Biochemist: What surface of this bacterial thioredoxin does the nanobody cover?

Structural biologist: A patch made mostly of loops, with an exposed tryptophan, two basic side chains and stretches of accessible backbone. These structures and binding effects are computed, so experiments might tell a different story.

Biochemist: The target is: MKLTELNDRSLPDFLQKSRTPALVAFTAAWSKPSRAMYPVLEELARQYDSVVEFALVDADSSRNSLNHYGVLSIPTYLYFRNGRVVDRFIGALTKEKLTDRLEQVLQLKK
The starting nanobody, numbered sequentially, is: EVQLVESGGGLVQPGGSLRLSCAASGFTSSNAAMAWFRQAPGKEREGVSGIDLDDGDTYYADSVKGRFTISSDNAKNTVYLQMNSLRPEDTAVYYCARFEKIGDSYYLDPSGTYWGKGTLVTVSS

Here is the predicted structure of the unmutated complex.
């Protein structure tokens, strides 16, 4: 399942239209820890389909979004509920740790 | 005190080759990634290739795969971009960038991101 790719223009619209919690990952292709997370995020997007929306923002081409959300490093994950940031994490995480944190932060079933 | 200096740009015919160098000085660690970006006239700057200085992992944009090769010489604090089979659309100013790592993240702000002044590559017959 291919992740939604967003930029400075499309990220606000994505958040305004989202009816579920969302996880937005700020990444860059030159960043090995970012690339390592792509298959993990794709699998989670499949697993949480219709429960959590997932998207990528390319940090190199989305400077306004970086500044607006105070993203100072990559990979960085912003968790949104009702269009507001409710948590963030930094760095590459195992699928297990990202799953545990995702469910805890978004108050999903277990 | 910290500095990135690109060199090796120039005028070359289509099908030709160039080798760019990016010499880094003033840095105390190889805990970083380095990348090449390019900006053609009237276009936004785009990523070309990157390398992790710790383990040598490499990245290439689709438009340059198979034609460009990135490498590093950590003893000399230098990263190279070998550009083969050059095309007119490769014409751009090429910039070297260095992104410093903390843990398993890379800094994006000015305190951990450094850019060279660029070197011009012109591919024209």
């Amino acid at each position: 399942m291919k992740l939604t790719e967003l930029n400075d223009r499309s990220l606000p619209d994505f958040l305004q239209k989202s009816r579920t919690p969302a996880l937005v990952a700020f990444t860059a292709a030159w960043s090995k820890p970012s690339r390592a997370m792509y298959p993990v995020l794709e699998e989670l997007a499949r697993q949480y389909d219709s429960v959590v929306e997932f998207a990528l923002v390319d940090a190199d081409s989305s400077r306004n979004s970086l500044n607006h959300y105070g993203v100072l490093s990559i990979p960085t994950y912003l968790y949104f509920r009702n269009g507001r940031v409710v948590d963030r994490f930094i760095g590459a995480l195992t699928k297990e740790k990202l799953t545990d944190r995702l469910e805890q932060v978004l108050q999903l079933k277990k | 005190e910290v500095q990135l200096v690109e060199s090796g740009g120039g005028l070359v015919q289509p099908g030709g080759s160039l080798r760019l160098s990016c010499a880094a000085s003033g840095f105390t660690s190889s805990n970083a990634a380095m990348a090449w970006f390019r900006q053609a006239p009237g276009k936004e700057r785009e990523g070309v290739s990157g390398i992790d200085l710790d383990d040598g992992d490499t990245y290439y944009a689709d438009s340059v795969k198979g034609r460009f090769t990135i490498s590093s010489d950590n003893a000399k604090n230098t990263v190279y971009l070998q550009m083969n089979s050059l095309r007119p659309e490769d014409t751009a100013v090429y910039y070297c960038a260095r992104f410093e790592k903390i843990g398993d993240s890379y800094y994006l702000d000015p305190s951990g991101t450094y850019w060279g002044k660029g070197t011009l590559v012109t591919v024209s017959s």
Each round mutates the template, our best design so far. Mutated residues are always the nanobody's, and the partners they touch are the target's.

Round one combines Tyr59Gln, Asp104Asn and Ser105Asp. Tyr59 in CDR2 lies against Ala29, Trp30 and Arg35. In CDR3, Asp104 and Ser105 hydrogen-bond to the backbone of Ala92 and Gly91, respectively. Would the complex be more or less stable?

Structural biologist: Far less stable, by prediction, with no reliable placement of the nanobody. Losing the aromatic ring beside Trp30 may matter, but the three mutations can't be separated.

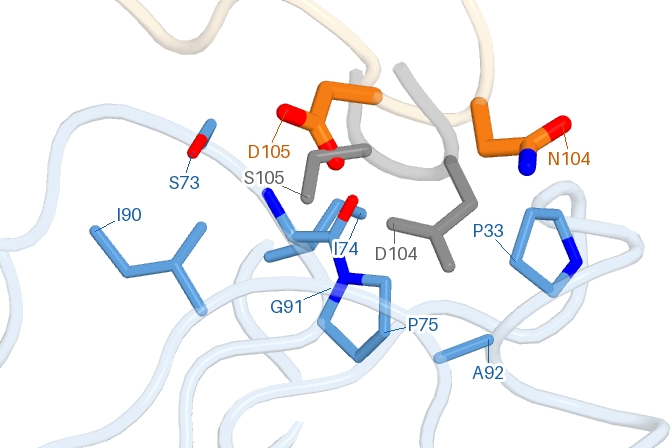
Asp104Asn and Ser105Asp near target Gly91 and Ala92, with old side chains gray, new ones orange and target residues blue. Throughout, dashed lines are the polar contacts of just the one model drawn; the text follows the consensus of the predictions, so the two can differ.

Biochemist: Next is Phe99Ile, at a CDR3 residue resting against Trp30. Should I prioritize it?

Structural biologist: No, predicted binding falls sharply, and the docking becomes uncertain. A flat ring probably suits the tryptophan better than a smaller, branched side chain.

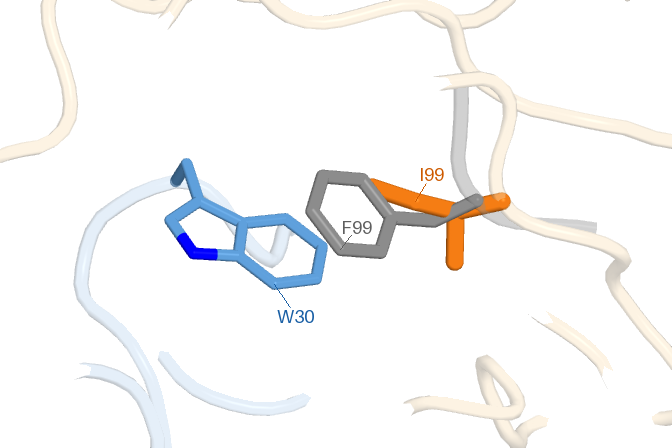
Phe99Ile beside target Trp30.

Biochemist: Asp104 touches Gly91 and Ala92, hydrogen-bonding through its side chain. With Asp104Met, is binding predicted to drop?

Structural biologist: Yes. Methionine keeps both neighbors and makes a backbone-to-backbone hydrogen bond with Ala92, but the side-chain bond disappears, which likely explains the cost.

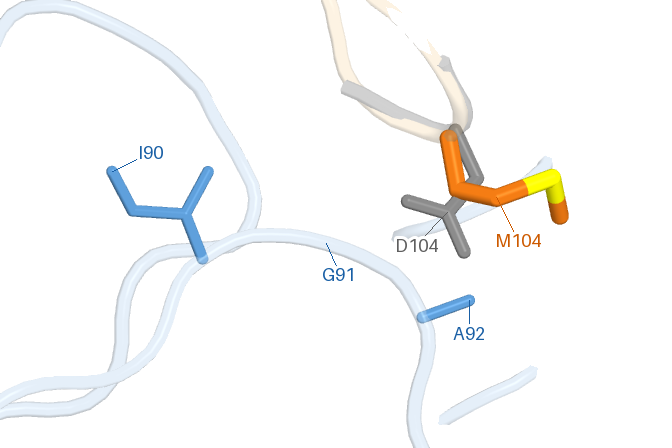
Asp104Met near target Ile90, Gly91 and Ala92.

Biochemist: Now Asp55Trp, Phe99Ile, Tyr106Ile and Leu108Phe. Asp55 forms a salt bridge with Lys32, and Phe99 meets Trp30. Tyr106 covers Trp30, Ser31 and Pro33, while Leu108 contacts Leu66, Leu72, Ser73 and Ile74. What happens to stability?

Structural biologist: It is predicted to plunge, and no convincing complex emerges. Phe99Ile could suffice, though removing a charge pair and another ring may contribute.

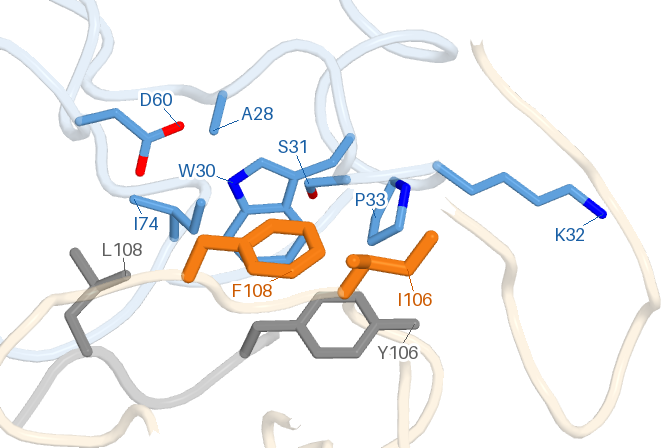
Leu108Phe and Tyr106Ile, overlaid on the template's pose, near target Trp30, Pro33 and Ile74.

Biochemist: Is Asp104Thr, again at the Gly91 and Ala92 contact, worth prioritizing?

Structural biologist: Not particularly: predicted binding is about unchanged, so the template stays. Threonine hydrogen-bonds to Ala92 through both side chain and backbone. That suggests a small polar group matters here more than a negative charge.

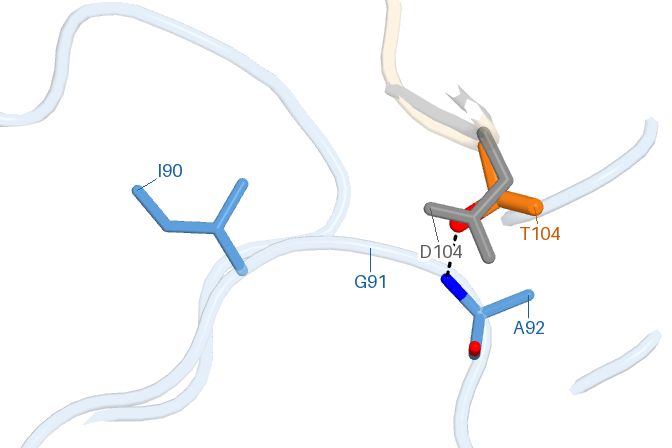
Asp104Thr near target Ile90, Gly91 and Ala92.

Biochemist: Asp52 in CDR2 has no steady partner. Assuming Asp52Glu, does predicted binding drop?

Structural biologist: No, it rises, and this becomes the template. Glutamate lies against Lys32 and hydrogen-bonds to its backbone. The extra methylene apparently provides the reach aspartate lacks.

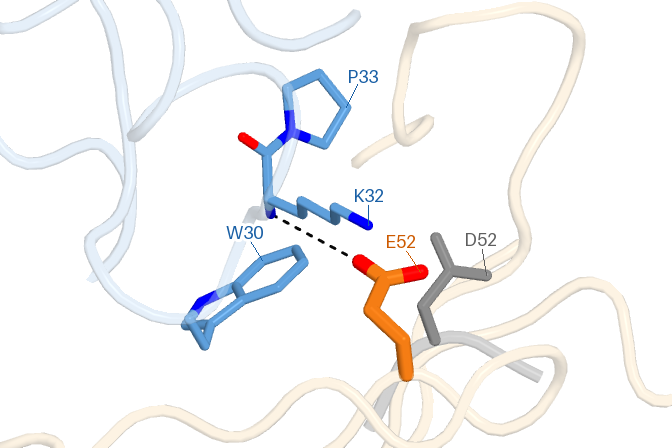
Asp52Glu near target Trp30, Lys32 and Pro33.

Biochemist: Then come Met34Ile, Phe99Ile, Lys101Leu and Ser111Gly. Phe99 meets Trp30, Lys101 grazes Pro33, and the other two make no lasting contact. More stable or less?

Structural biologist: Less stable, as modelled. This time Ile99 does sit against Trp30, so the pose can survive without that ring. Nanobody Ser105 gains a hydrogen bond to Gly91, but nanobody Ala33 and Ala35 lose Trp30, and Leu108 loses Ser73. A looser fit around the tryptophan may be responsible.

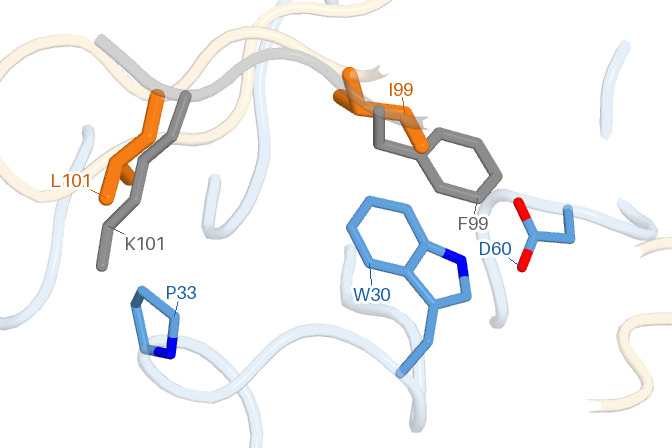
Phe99Ile and Lys101Leu near target Trp30, Pro33 and Asp60.

Biochemist: Should I make Glu52Trp, Phe99Gly, Tyr107Ser and Asp109Val together? Glu52 holds Lys32 and Phe99 meets Trp30. Tyr107 and Asp109 brush Leu72, and Tyr107 also brushes Ser73.

Structural biologist: Deprioritize it. Expected binding falls steeply, with no trustworthy pose. Glycine plausibly leaves a gap beside Trp30, while the new tryptophan may crowd Lys32.

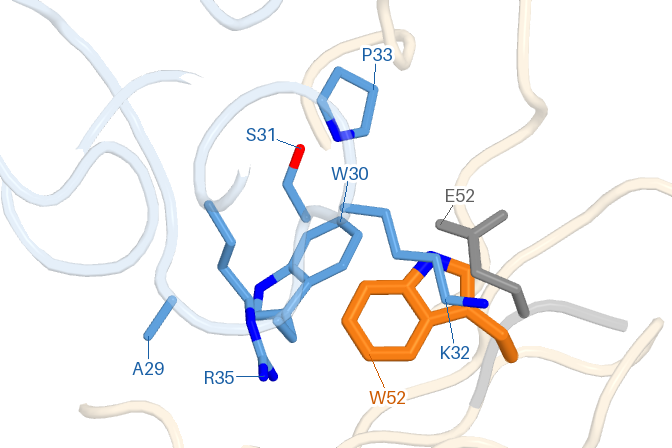
Glu52Trp near target Trp30, Lys32 and Arg35.

Biochemist: Take Glu52Pro, Tyr59Leu and Tyr107Thr. Glu52 engages Lys32, Tyr59 spans Ala29, Trp30 and Arg35, and Tyr107 skims Leu72 and Ser73. Is a drop predicted?

Structural biologist: Yes, a large one, and the binding mode is unresolved. Proline cannot supply glutamate's hydrogen bond and leucine lacks tyrosine's flat face, so either could contribute.

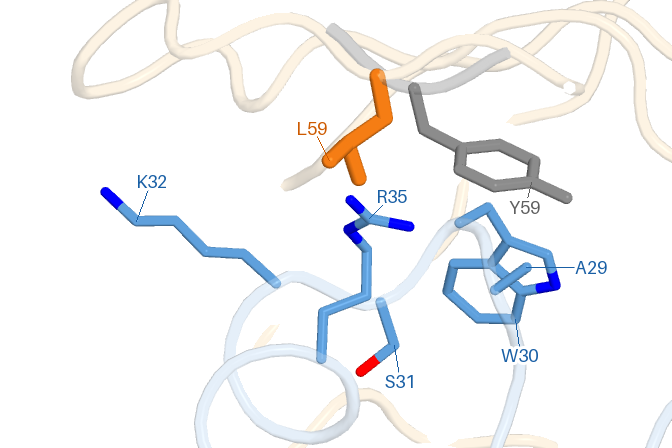
Tyr59Leu near target Ala29, Trp30 and Arg35.

Biochemist: How stable would the complex be with Glu52Asp, Thr58Glu, Tyr59Phe and Tyr106Met? Glu52 holds Lys32, Thr58 grazes Arg35, and both tyrosines border Trp30.

Structural biologist: Less stable, the predictions say. Phe59 and Met106 keep the tyrosines' partners, and Glu58 remains marginal. Elsewhere, Asp104 gains a backbone bond to Ala92, and Trp30 gains nanobody Leu108 but loses Ala33. Asp52 hardly reaches Lys32, so undoing the earlier gain probably explains some of the loss.

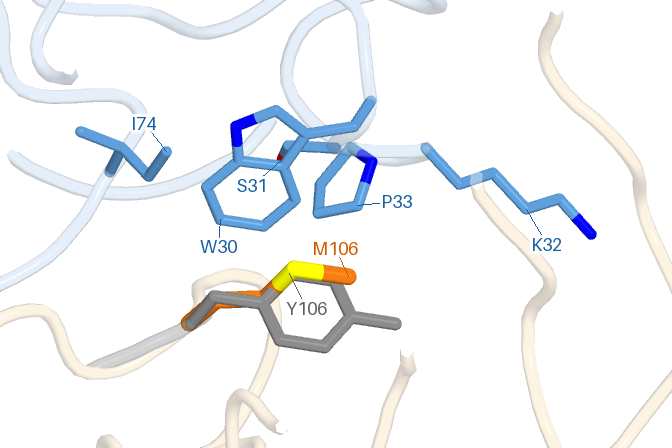
Tyr106Met near target Trp30, Pro33 and Ile74.

Biochemist: Would you prioritize Asp54Ser, Asp104Asn and Tyr107Met? Asp54 has no steady partner, Asp104 bonds to Ala92, and Tyr107 skims Leu72 and Ser73.

Structural biologist: Yes, predicted binding rises, and all three enter the template. Asn104 touches Gly91 and bonds to Ala92 through side chain and backbone, while Ser54 stays out of contact and Met107 remains peripheral. Asparagine fits the apparent preference for small polar groups, but it also appeared in round one, and nothing isolates its contribution.

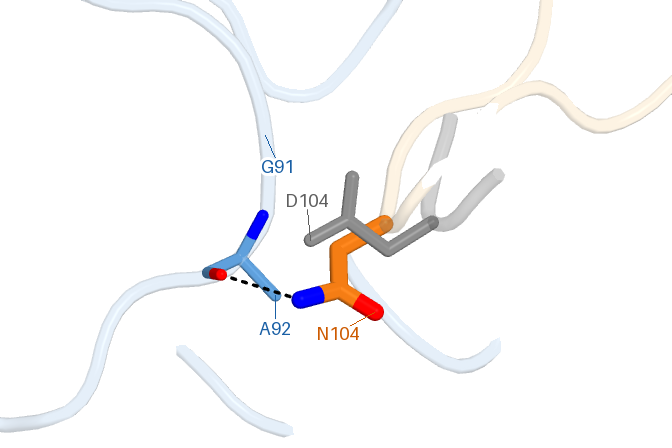
Asp104Asn beside target Gly91 and Ala92.

Biochemist: Suppose we introduce Glu52Ser, Phe99Ile, Asn104Gly and Met107Arg. Glu52 now only brushes Lys32 and Pro33, Phe99 meets Trp30, Asn104 bonds to Ala92, and Met107 skims Leu72 and Ser73. Does predicted binding drop?

Structural biologist: Yes, severely, leaving the nanobody's position in doubt. Phe99Ile is again a suspect, and glycine has no side chain to offer Ala92.

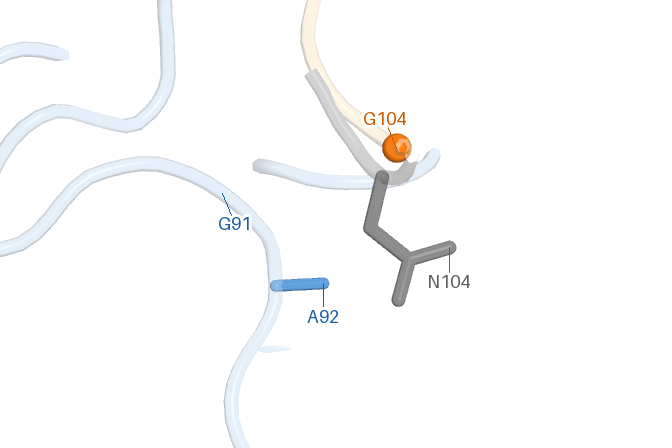
Asn104Gly beside target Gly91 and Ala92.

Biochemist: Next are Glu52Tyr, Tyr59Leu, Ser105Tyr and Tyr106Trp. Glu52 brushes Lys32, both tyrosines border Trp30, and Ser105 lightly touches Ser73 through Pro75, Ile90 and Gly91. More or less stable?

Structural biologist: Much less, by prediction, without a dependable pose. Three enlarged side chains might overfill the interface, and position 59 loses its ring as well.

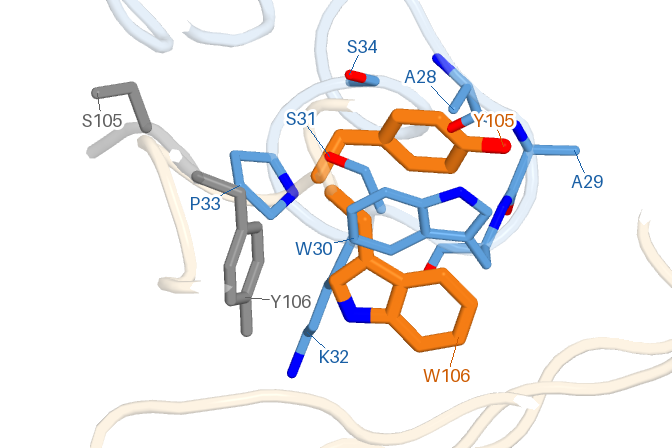
Tyr106Trp and Ser105Tyr, overlaid on the template's pose, near target Trp30, Ser31 and Pro33.

Biochemist: Do Ala33Leu, Asp57Tyr, Tyr106Met and Leu108Phe deserve priority? Ala33 in CDR1 and Tyr106 touch Trp30. Asp57 touches Lys32 and pairs with Arg35, and Leu108 sits by Leu66 and Leu72 through Ile74.

Structural biologist: No, computed binding falls a long way, and no clear arrangement is found. Met106 fit into an earlier pose, so the lost salt bridge or the added bulk seems more suspect.

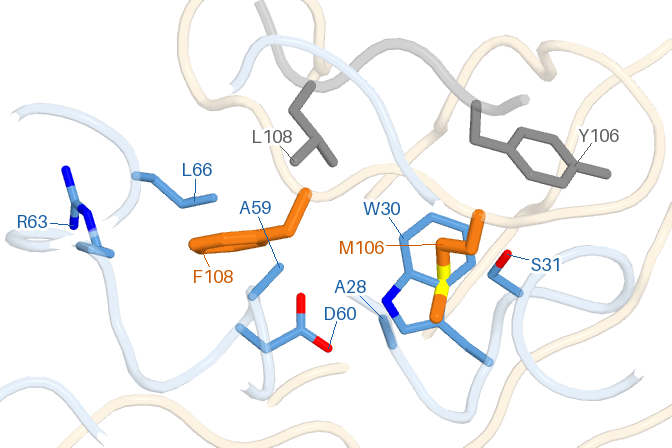
Leu108Phe and Tyr106Met, overlaid on the template's pose, near target Trp30, Asp60 and Leu66.

Biochemist: Consider Ser30Arg, Ala33Ile, Met34Thr and Lys101Leu. Ala33 touches Trp30, Lys101 grazes Pro33, and the others have no steady partners. Is binding predicted to drop?

Structural biologist: No, it's predicted to rise, making this the template. Ile33 rests on target Trp30, which gains nanobody Leu108 and loses Ala35. Arg30 and Thr34 make no lasting contact, and Leu101 stays marginal. Isoleucine may fill the space beside the tryptophan better, but the credit belongs to the set.

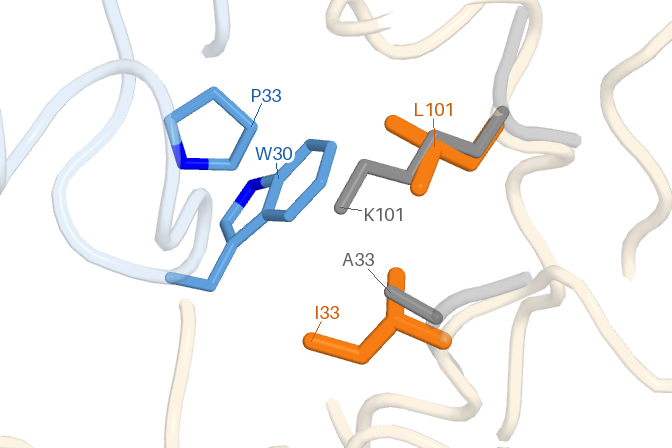
Ala33Ile and Lys101Leu near target Trp30 and Pro33.

Biochemist: What about stability with Tyr59Phe, Leu108Met and Asp109Asn? Tyr59 contacts Ala29 and Trp30, Leu108 contacts Trp30, Leu66 and Leu72 through Ile74, and Asp109 brushes Leu72.

Structural biologist: The modelled complex is less stable. Phe59 keeps both partners. Met108 reaches target Ala59 and stops nestling against Leu72, though their backbone bond persists and Asn109 adds another. Leucine's shape may fit better, but the contacts don't clearly explain the loss.

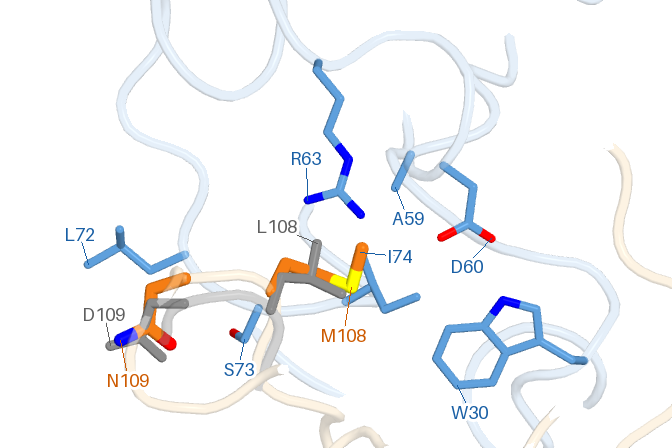
Leu108Met and Asp109Asn near target Trp30, Leu72 and Ile74.

Biochemist: Which design comes out best overall?

Structural biologist: The one carrying Ser30Arg, Ala33Ile, Met34Thr, Asp52Glu, Asp54Ser, Lys101Leu, Asp104Asn and Tyr107Met. It is predicted to bind far better than the start, with a confidently modelled interface.
Its sequence is: EVQLVESGGGLVQPGGSLRLSCAASGFTSRNAITAWFRQAPGKEREGVSGIELSDGDTYYADSVKGRFTISSDNAKNTVYLQMNSLRPEDTAVYYCARFELIGNSYMLDPSGTYWGKGTLVTVSS

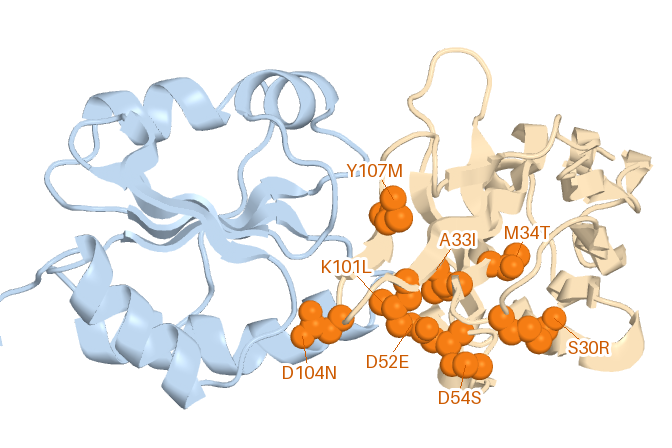
The final complex, with the target pale blue, the nanobody pale orange and side chains differing from the start as orange spheres.

Biochemist: So what does this target want from a binder?

Structural biologist: The predictions favor surrounding target Trp30 with nonpolar and aromatic side chains: nanobody Ile33, framework Phe37, Tyr59, Phe99, Tyr106 and Leu108. They favor acidic CDR2 residues facing the target's basic ones, with Glu52 reaching Lys32, Asp55 pairing with Lys32 and Asp57 with Arg35. In CDR3, the backbones of Tyr106 and Leu108 bond to target Ile74 and Leu72, and position 104 suits a small polar side chain that bonds to Ala92.

The clearest things to avoid are isoleucine at 99, methionine at 104 and shortening Glu52 to aspartate. Designs that replace Tyr59, Tyr106, Leu108 or either salt-bridging aspartate also fare worse in the predictions, but those mutations always come in groups, so their individual costs remain uncertain.